# A nanobody against a surface of acids and aromatic rings

How does a binder hold on to a surface where charged groups crowd around aromatic rings? The charges give up water reluctantly, while the rings need close-fitting neighbors. This site, on a DUF7673 family protein from Pseudomonas, posed both problems. Its loops carried D56, D58, R59, E89 and E91, and its helices carried Y55, H93, E94, D100, W103, R104 and H107.

Target sequence: MKYSLCHALAEVFDYQQRRPAAVAAGKAALERLYPVALGHSGQSEVIGNFLLGLYDGDRHRFNLTQLRRLDLALFDDCMLVLAMDYLPEVEIHERIPGNDSIWRQLHEQWDNKAVTS

Starting nanobody: QVQLQESGGGLEQAGDSLRLSCAASGLTSDLKVSGWFRQAPGKEREFVAYIKLDTGYAYYTNSVKGRFTISRDNAKNTVYLQMNSLKPEDTAVYYCARSTRSSGRLFPSDYDYWGQGTQVTVSS

Co-folded model of the target and the binder:
């Protein structure tokens, strides 16, 4: 019991020490990803749907195999965003202050075209 | 079903304050979030603020941050929007909305229940 508690506390402490770097990397990755998502390429569509899936997974179901279509740098950025989004202290759209207009644009571009019927 | 009743709208001068209320009644136990939207003449309904009913966490559109405060009183099933330092561009019909969803809060389509709206007019 005492040994197991000490081990568990050490794991939580280690994660807490690494968490700020993971959040910083994820925010930087998100800032690289959203301009691509606002483009018109096939990778834009993958990243746009990926980000909307994180915004509202109940309505924006994301096909994970679409990640195979991404250049490696974009794929790595998606992984950094997922690592940041693991702990839901805030929502993905809250990570970049004042960016509700960007999320409105993402929604218009990738959700409005799929909303009919 | 849930019914929402808005109150508190009116005519104000720039720089003044106004408090809107939104009372919910009916089957309210599954509500997760409450939001405020506004619609100026000739414009689409736009997001203003939301509050997570369980935690009290509040989020604001940039143009109202620092001026508006959303709050809740869960015992009364009521959400408030305190609007300080009003500007003429705040003139709109304000709608309260509530949702049972755990995600998606920035768009009107994210919300299940809506009030009828209350007019806020700010003159210079």
């Amino acid at each position: 019991m005492k040994y197991s508690l000490c081990h568990a506390l050490a794991e939580v402490f280690d994660y807490q020490q690494r968490r700020p770097a993971a959040v910083a990397a994820g925010k930087a990755a998100l800032e690289r990803l959203y301009p691509v998502a606002l483009g018109h390429s096939g990778q834009s569509e993958v990243i746009g749907n990926f980000l909307l899936g994180l915004y509202d997974g109940d309505r924006h179901r994301f096909n994970l195999t679409q990640l195979r279509r991404l250049d490696l740098a974009l794929f790595d950025d998606c992984m950094l965003v997922l690592a940041m989004d693991y702990l839901p202290e805030v929502e993905i759209h809250e990570r970049i202050p004042g960016n509700d207009s960007i999320w409105r644009q993402l929604h218009e571009q990738w959700d409005n075209k799929a909303v009919t019927s | 079903q849930v019914q929402l009743q808005e109150s508190g709208g009116g005519l104000e001068q720039a720089g003044d304050s106004l408090r809107l209320s939104c009372a919910a009644s009916g089957l309210t136990s599954d509500l997760k979030v409450s939001g405020w939207f506004r619609q100026a003449p000739g414009k689409e309904r736009e997001f203003v603020a939301y509050i997570k009913l369980d935690t009290g966490y509040a989020y604001y559109t940039n143009s109202v941050k620092g001026r508006f405060t959303i709050s809740r009183d869960n015992a009364k099933n009521t959400v408030y929007l305190q609007m300080n330092s009003l500007k003429p561009e705040d003139t709109a019909v304000y709608y309260c909305a509530r949702s049972t969803r755990s995600s998606g809060r920035l768009f009107p389509s994210d919300y299940d229940y809506w009030g009828q709206g209350t007019q806020v007019t700010v003159s210079s």

All structures and binding outcomes here were computed, and none was measured. Residues are numbered sequentially along each chain, without an antibody numbering scheme. Each step mutated the baseline, meaning the best nanobody so far, and was compared with it.

## The CDR2 face and the CDR3 tip

After Y50H and Y59K in step 1, the binder was predicted to hold the target more loosely. Its Y50 had hydrogen-bonded to the target's H93 and E94, and its Y59 had rested against E94. The mutant could not be placed with confidence, and either replacement might have been responsible.

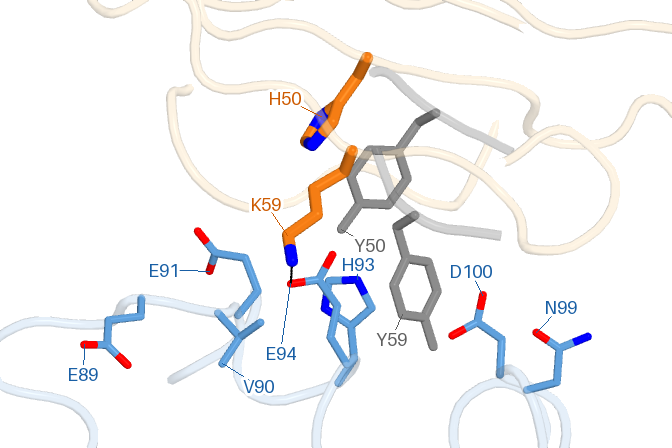
Y59K and Y50H near the target's H93 and E94, with old side chains in gray, new ones in orange and target residues in blue. These views use one predicted model apiece and draw its polar contacts as dashes; the text counts only contacts that most of the models share.

In step 2, G104T with F107Q hurt predicted binding. The binder's G104 had only grazed the target's Y55 and D56, while F107 had nestled among Y55, W103, R104 and H107. No reliable pose emerged. Glutamine may have suited that ring-lined patch poorly, or threonine may have crowded the loop.

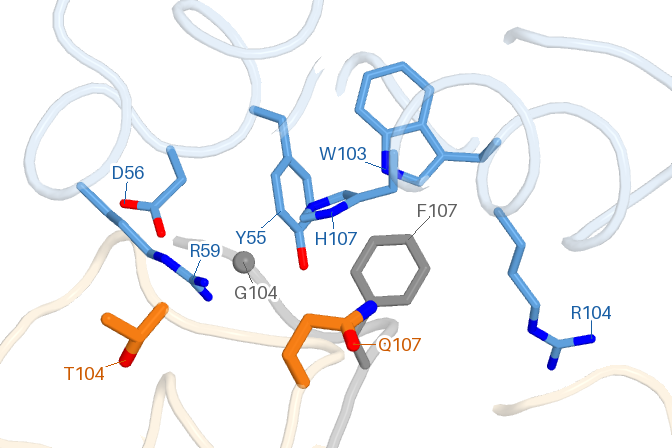
F107Q and G104T with the target's Y55, D56, W103, R104 and H107.

Step 3, Y50H alone, made the modelled interaction weaker, again leaving the pose uncertain. This change was therefore costly by itself. Histidine is shorter than tyrosine and probably could not reproduce the hydroxyl's bonds to the target's H93 and E94.

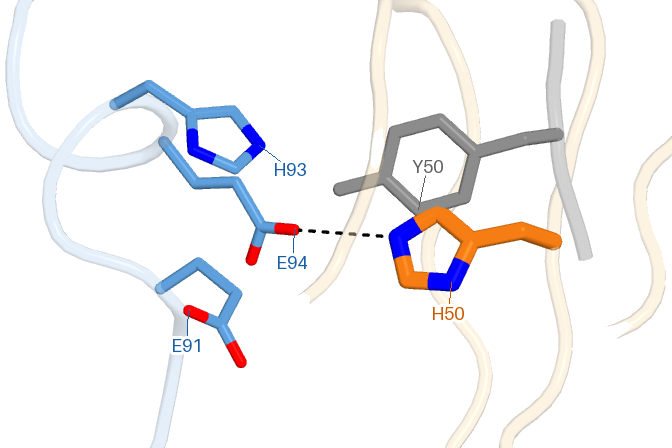
Y50H beside the target's E91, H93 and E94.

With Y57K and Y59D in step 4, the computed grip was about as tight as before, so the baseline stayed. The binder's K57 made a salt bridge to the target's E94, replacing tyrosine's hydrogen bond and packing. However, D59 sat near the target's like-charged D100, and the binder's Y50 and T61 lost hydrogen bonds. Gains and losses may have cancelled.

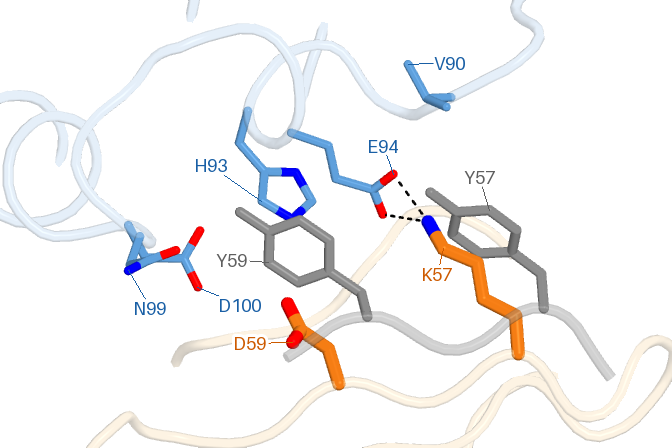
Y57K and Y59D near the target's E94 and D100.

For S103H with L106T in step 5, predicted binding got worse. The binder's S103 had hydrogen-bonded to the target's D56, and L106 had lain against Y55, H93, D100 and W103. Without a trustworthy pose, both added bulk at 103 and lost hydrophobic surface at 106 remained plausible causes.

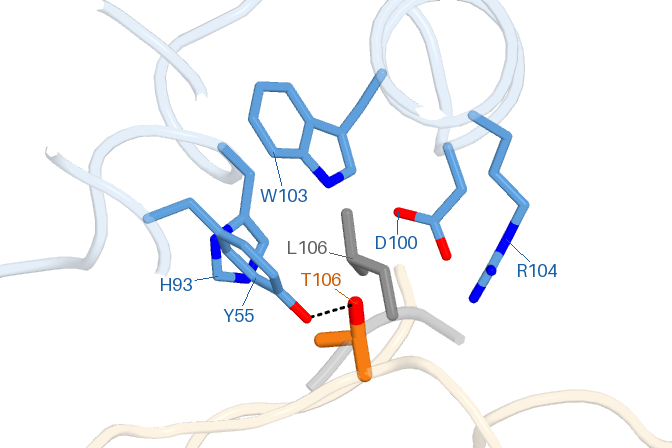
L106T among the target's Y55, H93, D100 and W103.

## CDR3 along the target's Y55 to R59 stretch

Predicted binding after step 6, R101S with R105G, was stronger, and this pair entered the baseline. The binder's R101 had formed a salt bridge with the target's D56 but lay close to its positive R59. Serine hydrogen-bonded to the target's D58 instead. The binder's G105 gave up arginine's bridge to E91 while keeping the backbone bond to Y55.

The target's R59 also gained a salt bridge from the binder's D112 and a backbone hydrogen bond from D110. Relieving repulsion around R59 may have outweighed the lost bridges, though neither mutation was tested alone.

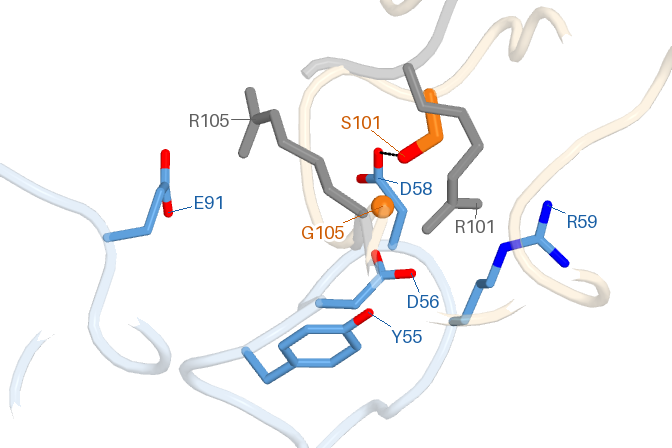
R101S and R105G with the target's Y55, D56, D58, R59 and E91.

After Y57K and G105I in step 7, the binder was expected to hold on far more loosely. Its Y57 had contacted the target's E94, and G105 had bonded to Y55 through the backbone. No pose was dependable. Since K57 had been tolerated in step 4, suspicion fell on isoleucine, whose branching may have strained the loop.

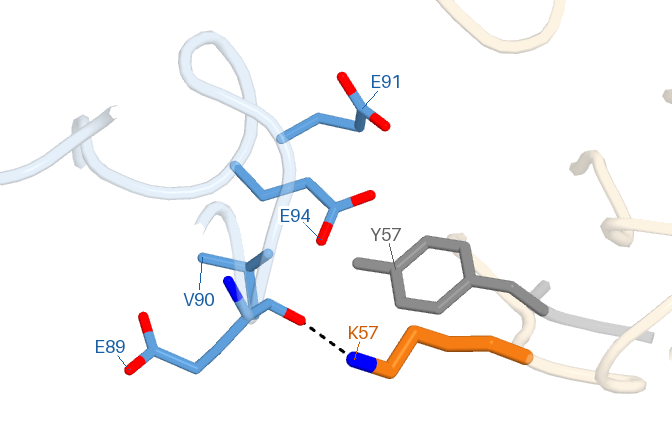
Y57K near the target's E89, V90, E91 and E94.

Step 8, S101K with G104Y, badly hurt predicted binding. The binder's S101 had bonded to the target's D58, and G104 to the backbone of Y55. The new arrangement was unresolved, but lysine could have restored repulsion with the target's R59, and tyrosine could have blocked the close backbone approach.

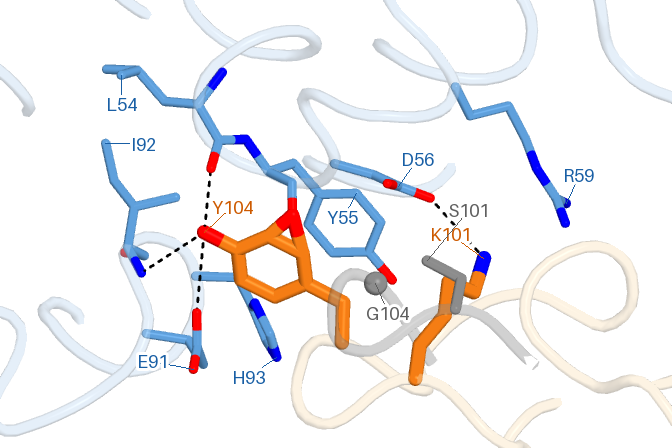
G104Y and S101K with the target's Y55, D56 and R59.

In step 9, S103D and G105N made the computed interaction weaker. The binder's S103 and G105 had hydrogen-bonded to the target's D56 and Y55, respectively. The mutant found no convincing placement. An aspartate facing D56 would likely be repelled, although asparagine may also have contributed.

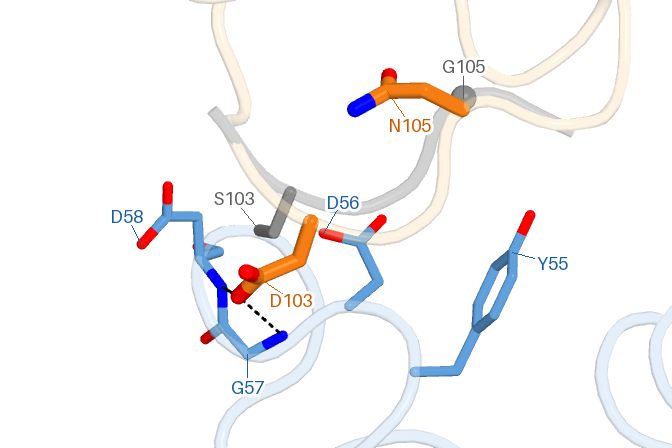
S103D and G105N beside the target's Y55, D56 and D58.

Once S103G was made in step 10, the modelled grip tightened, giving a new baseline. Glycine lost serine's hydrogen bond to the target's D56 and made only glancing contact, but its neighbors rearranged. The binder's T100 bonded to the target's R59, S101 packed against R59, and S102 took over from S101 in bonding to D58. Glycine's flexibility probably let the loop settle, even though the binder's D110 lost its backbone bond to R59.

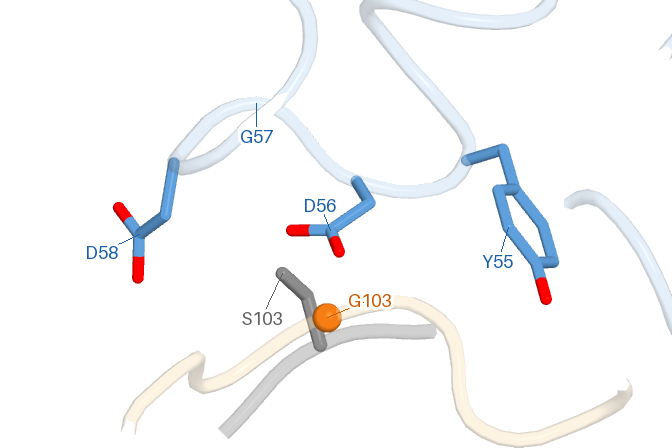
S103G next to the target's Y55, D56 and D58.

## The glutamate patch and the aromatic cluster

With Y57R and T100I in step 11, predicted binding got better, and both were carried forward. The binder's Y57 had engaged the target's E94. Arginine formed salt bridges with both E91 and E94, packed against E89 and V90, and hydrogen-bonded to the backbone of E89.

The binder's I100 lost threonine's bond to the target's R59, while D110 regained its own. Arginine's reach across the acidic patch was the likelier source of the gain, but it was not isolated.

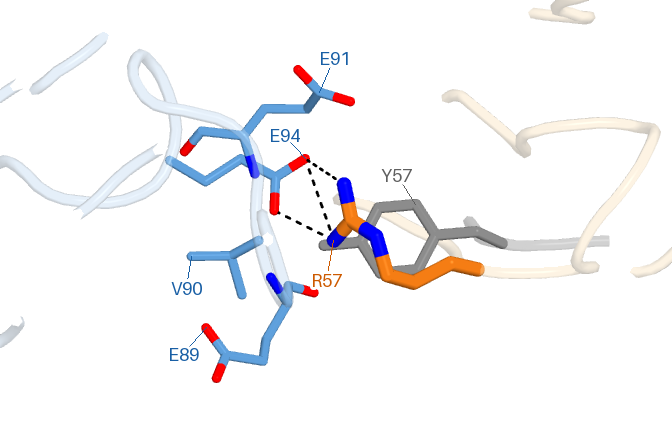
Y57R with the target's E89, V90, E91 and E94.

Computed binding after step 12, R57Y with L106P, was much weaker. Tyrosine fell back to contacting only the target's E94. Proline still touched the target's Y55 and H93 but lost W103 and the backbone bond to Y55, consistent with its lack of an amide hydrogen. Both losses probably mattered.

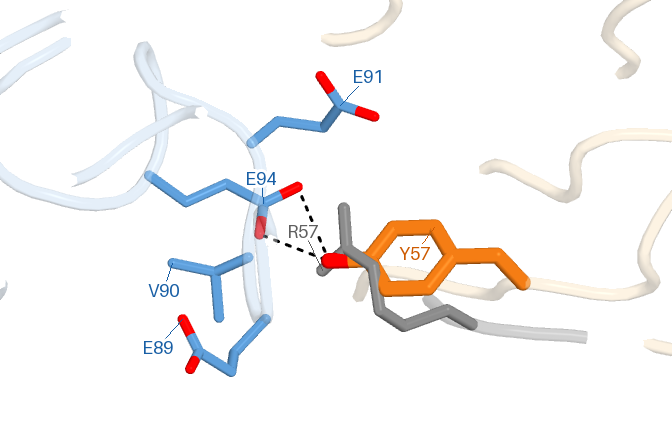
R57Y with the target's E89, V90, E91 and E94.

After S101G and F107Y in step 13, the binder was predicted to hold on more loosely. Its Y107 kept phenylalanine's packing and added a hydrogen bond to the backbone of the target's R104. Glycine, however, lost the contacts S101 had by then made with the target's D56, D58 and R59, and the binder's S99 and S102 also lost bonds. That pointed toward the missing serine, without clearing tyrosine.

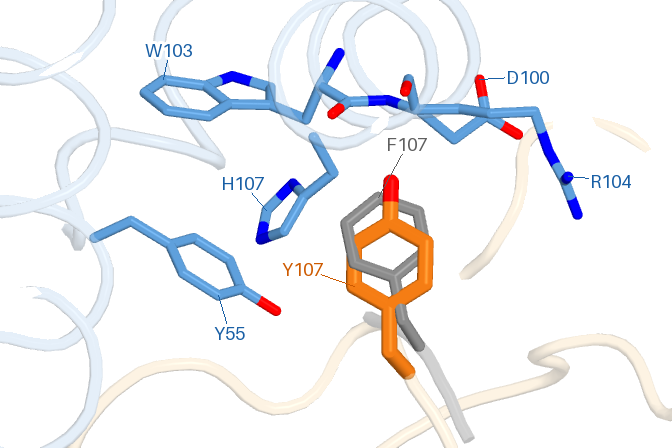
F107Y among the target's Y55, W103, R104 and H107.

Step 14, G104E alone, hurt predicted binding severely. Glutamate kept glycine's backbone bond to the target's Y55 and added packing, but it placed a negative charge beside the target's E91. The binder's Y50 lost its bond to E94, and G105 its bond to Y55. Repulsion and crowding were both plausible, and crowding would also fit the threonine and tyrosine tried here earlier.

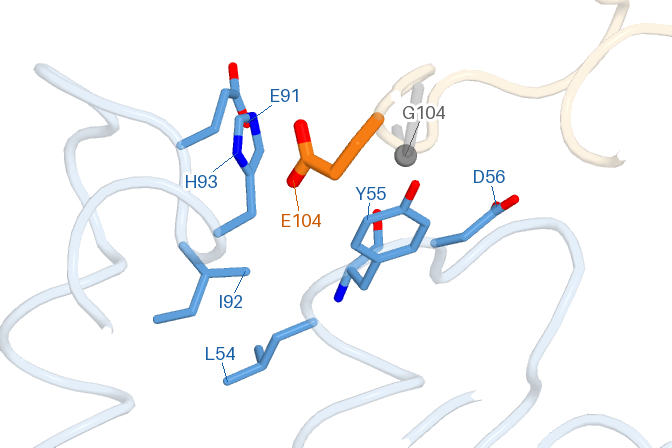
G104E near the target's Y55, E91 and H93.

## The ends of the CDR3 contact

In step 15, I100V with F107H made the modelled interaction neither stronger nor weaker, and neither was kept. Valine, like isoleucine, hardly reached the target's R59. The new histidine retained packing only against the target's H107, which also gained a hydrogen bond from the binder's D110. The contacts did not clearly explain why losing so much packing cost so little.

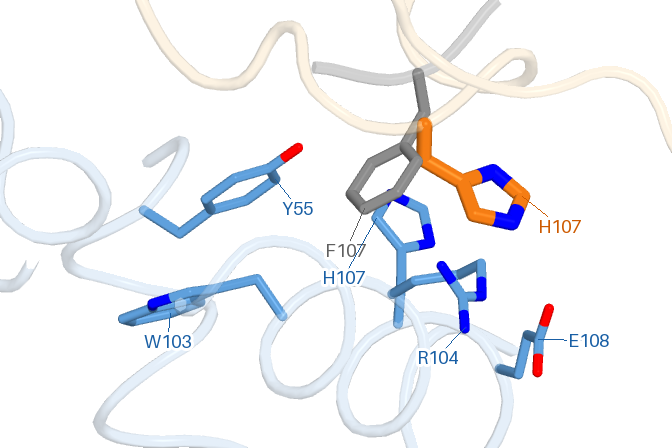
F107H with the target's Y55, W103, R104 and H107.

Once Y59N and L106F were made in step 16, the expected grip was far looser. Asparagine lost tyrosine's packing on the target's E94. Phenylalanine kept leucine's contacts and extended to the target's N99 and D100, yet the binder's R57 lost its salt bridge to E91. The larger ring may have displaced CDR2, or the smaller asparagine may have left it unsupported.

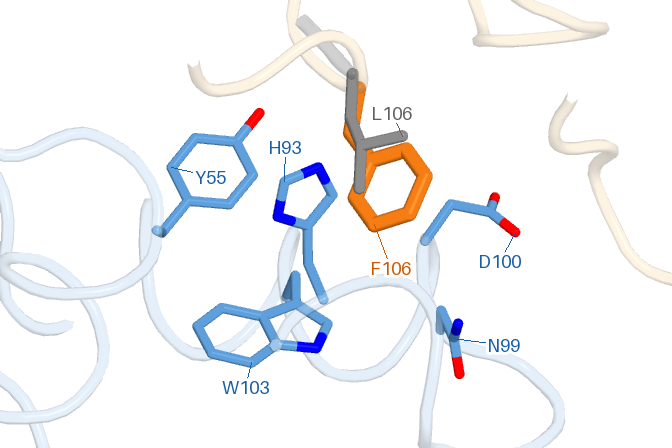
L106F among the target's Y55, H93, N99, D100 and W103.

For S102H in step 17, predicted binding stayed about where it was, and serine was retained. Both residues hydrogen-bonded to the target's D58 through backbone and side chain, suggesting that this position had room for either polar group.

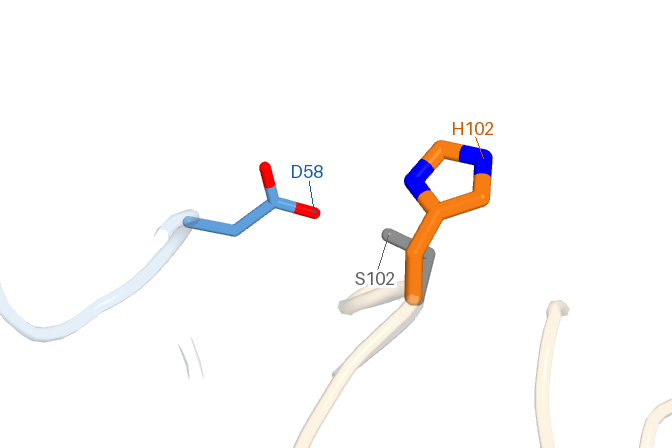
S102H beside the target's D58.

## What this target wants

The best design came from step 11 and carried Y57R, T100I, R101S, S103G and R105G. It was predicted to bind far better than the starting nanobody, with moderate confidence in the modelled interface.

Final nanobody: QVQLQESGGGLEQAGDSLRLSCAASGLTSDLKVSGWFRQAPGKEREFVAYIKLDTGRAYYTNSVKGRFTISRDNAKNTVYLQMNSLKPEDTAVYYCARSISSGGGLFPSDYDYWGQGTQVTVSS

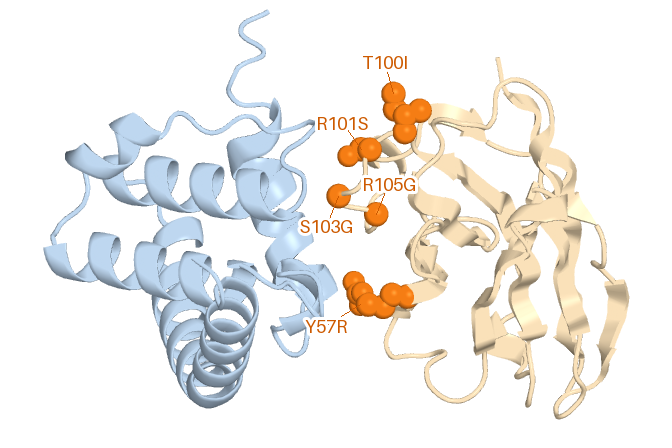
The final complex, with the target in pale blue, the binder in pale orange and side chains that differ from the start as orange spheres.

On CDR2, the predictions favored tyrosine at 50, reaching the target's H93 and E94, and long positive side chains at 52 and 57, facing its glutamates. The binder's Y59 added packing on E94.

On CDR3, they favored serine at 101 and a hydrogen-bonding residue at 102 for the target's D56 and D58, with the binder's D110 and D112 engaging R59. Glycines at 103 to 105 appeared to let the backbone lie close to the target's Y55. The aromatic cluster was best served by leucine at 106, as every replacement there belonged to a weaker pair, and by a ring at 107, where histidine was tolerated as well as phenylalanine.

The predictions argued against histidine at 50, added bulk at 104, acids facing the target's D56 or E91, and probably positive charge at 101 beside its R59. Extra contacts were no sure gain when they came with disruption of the bonds around them.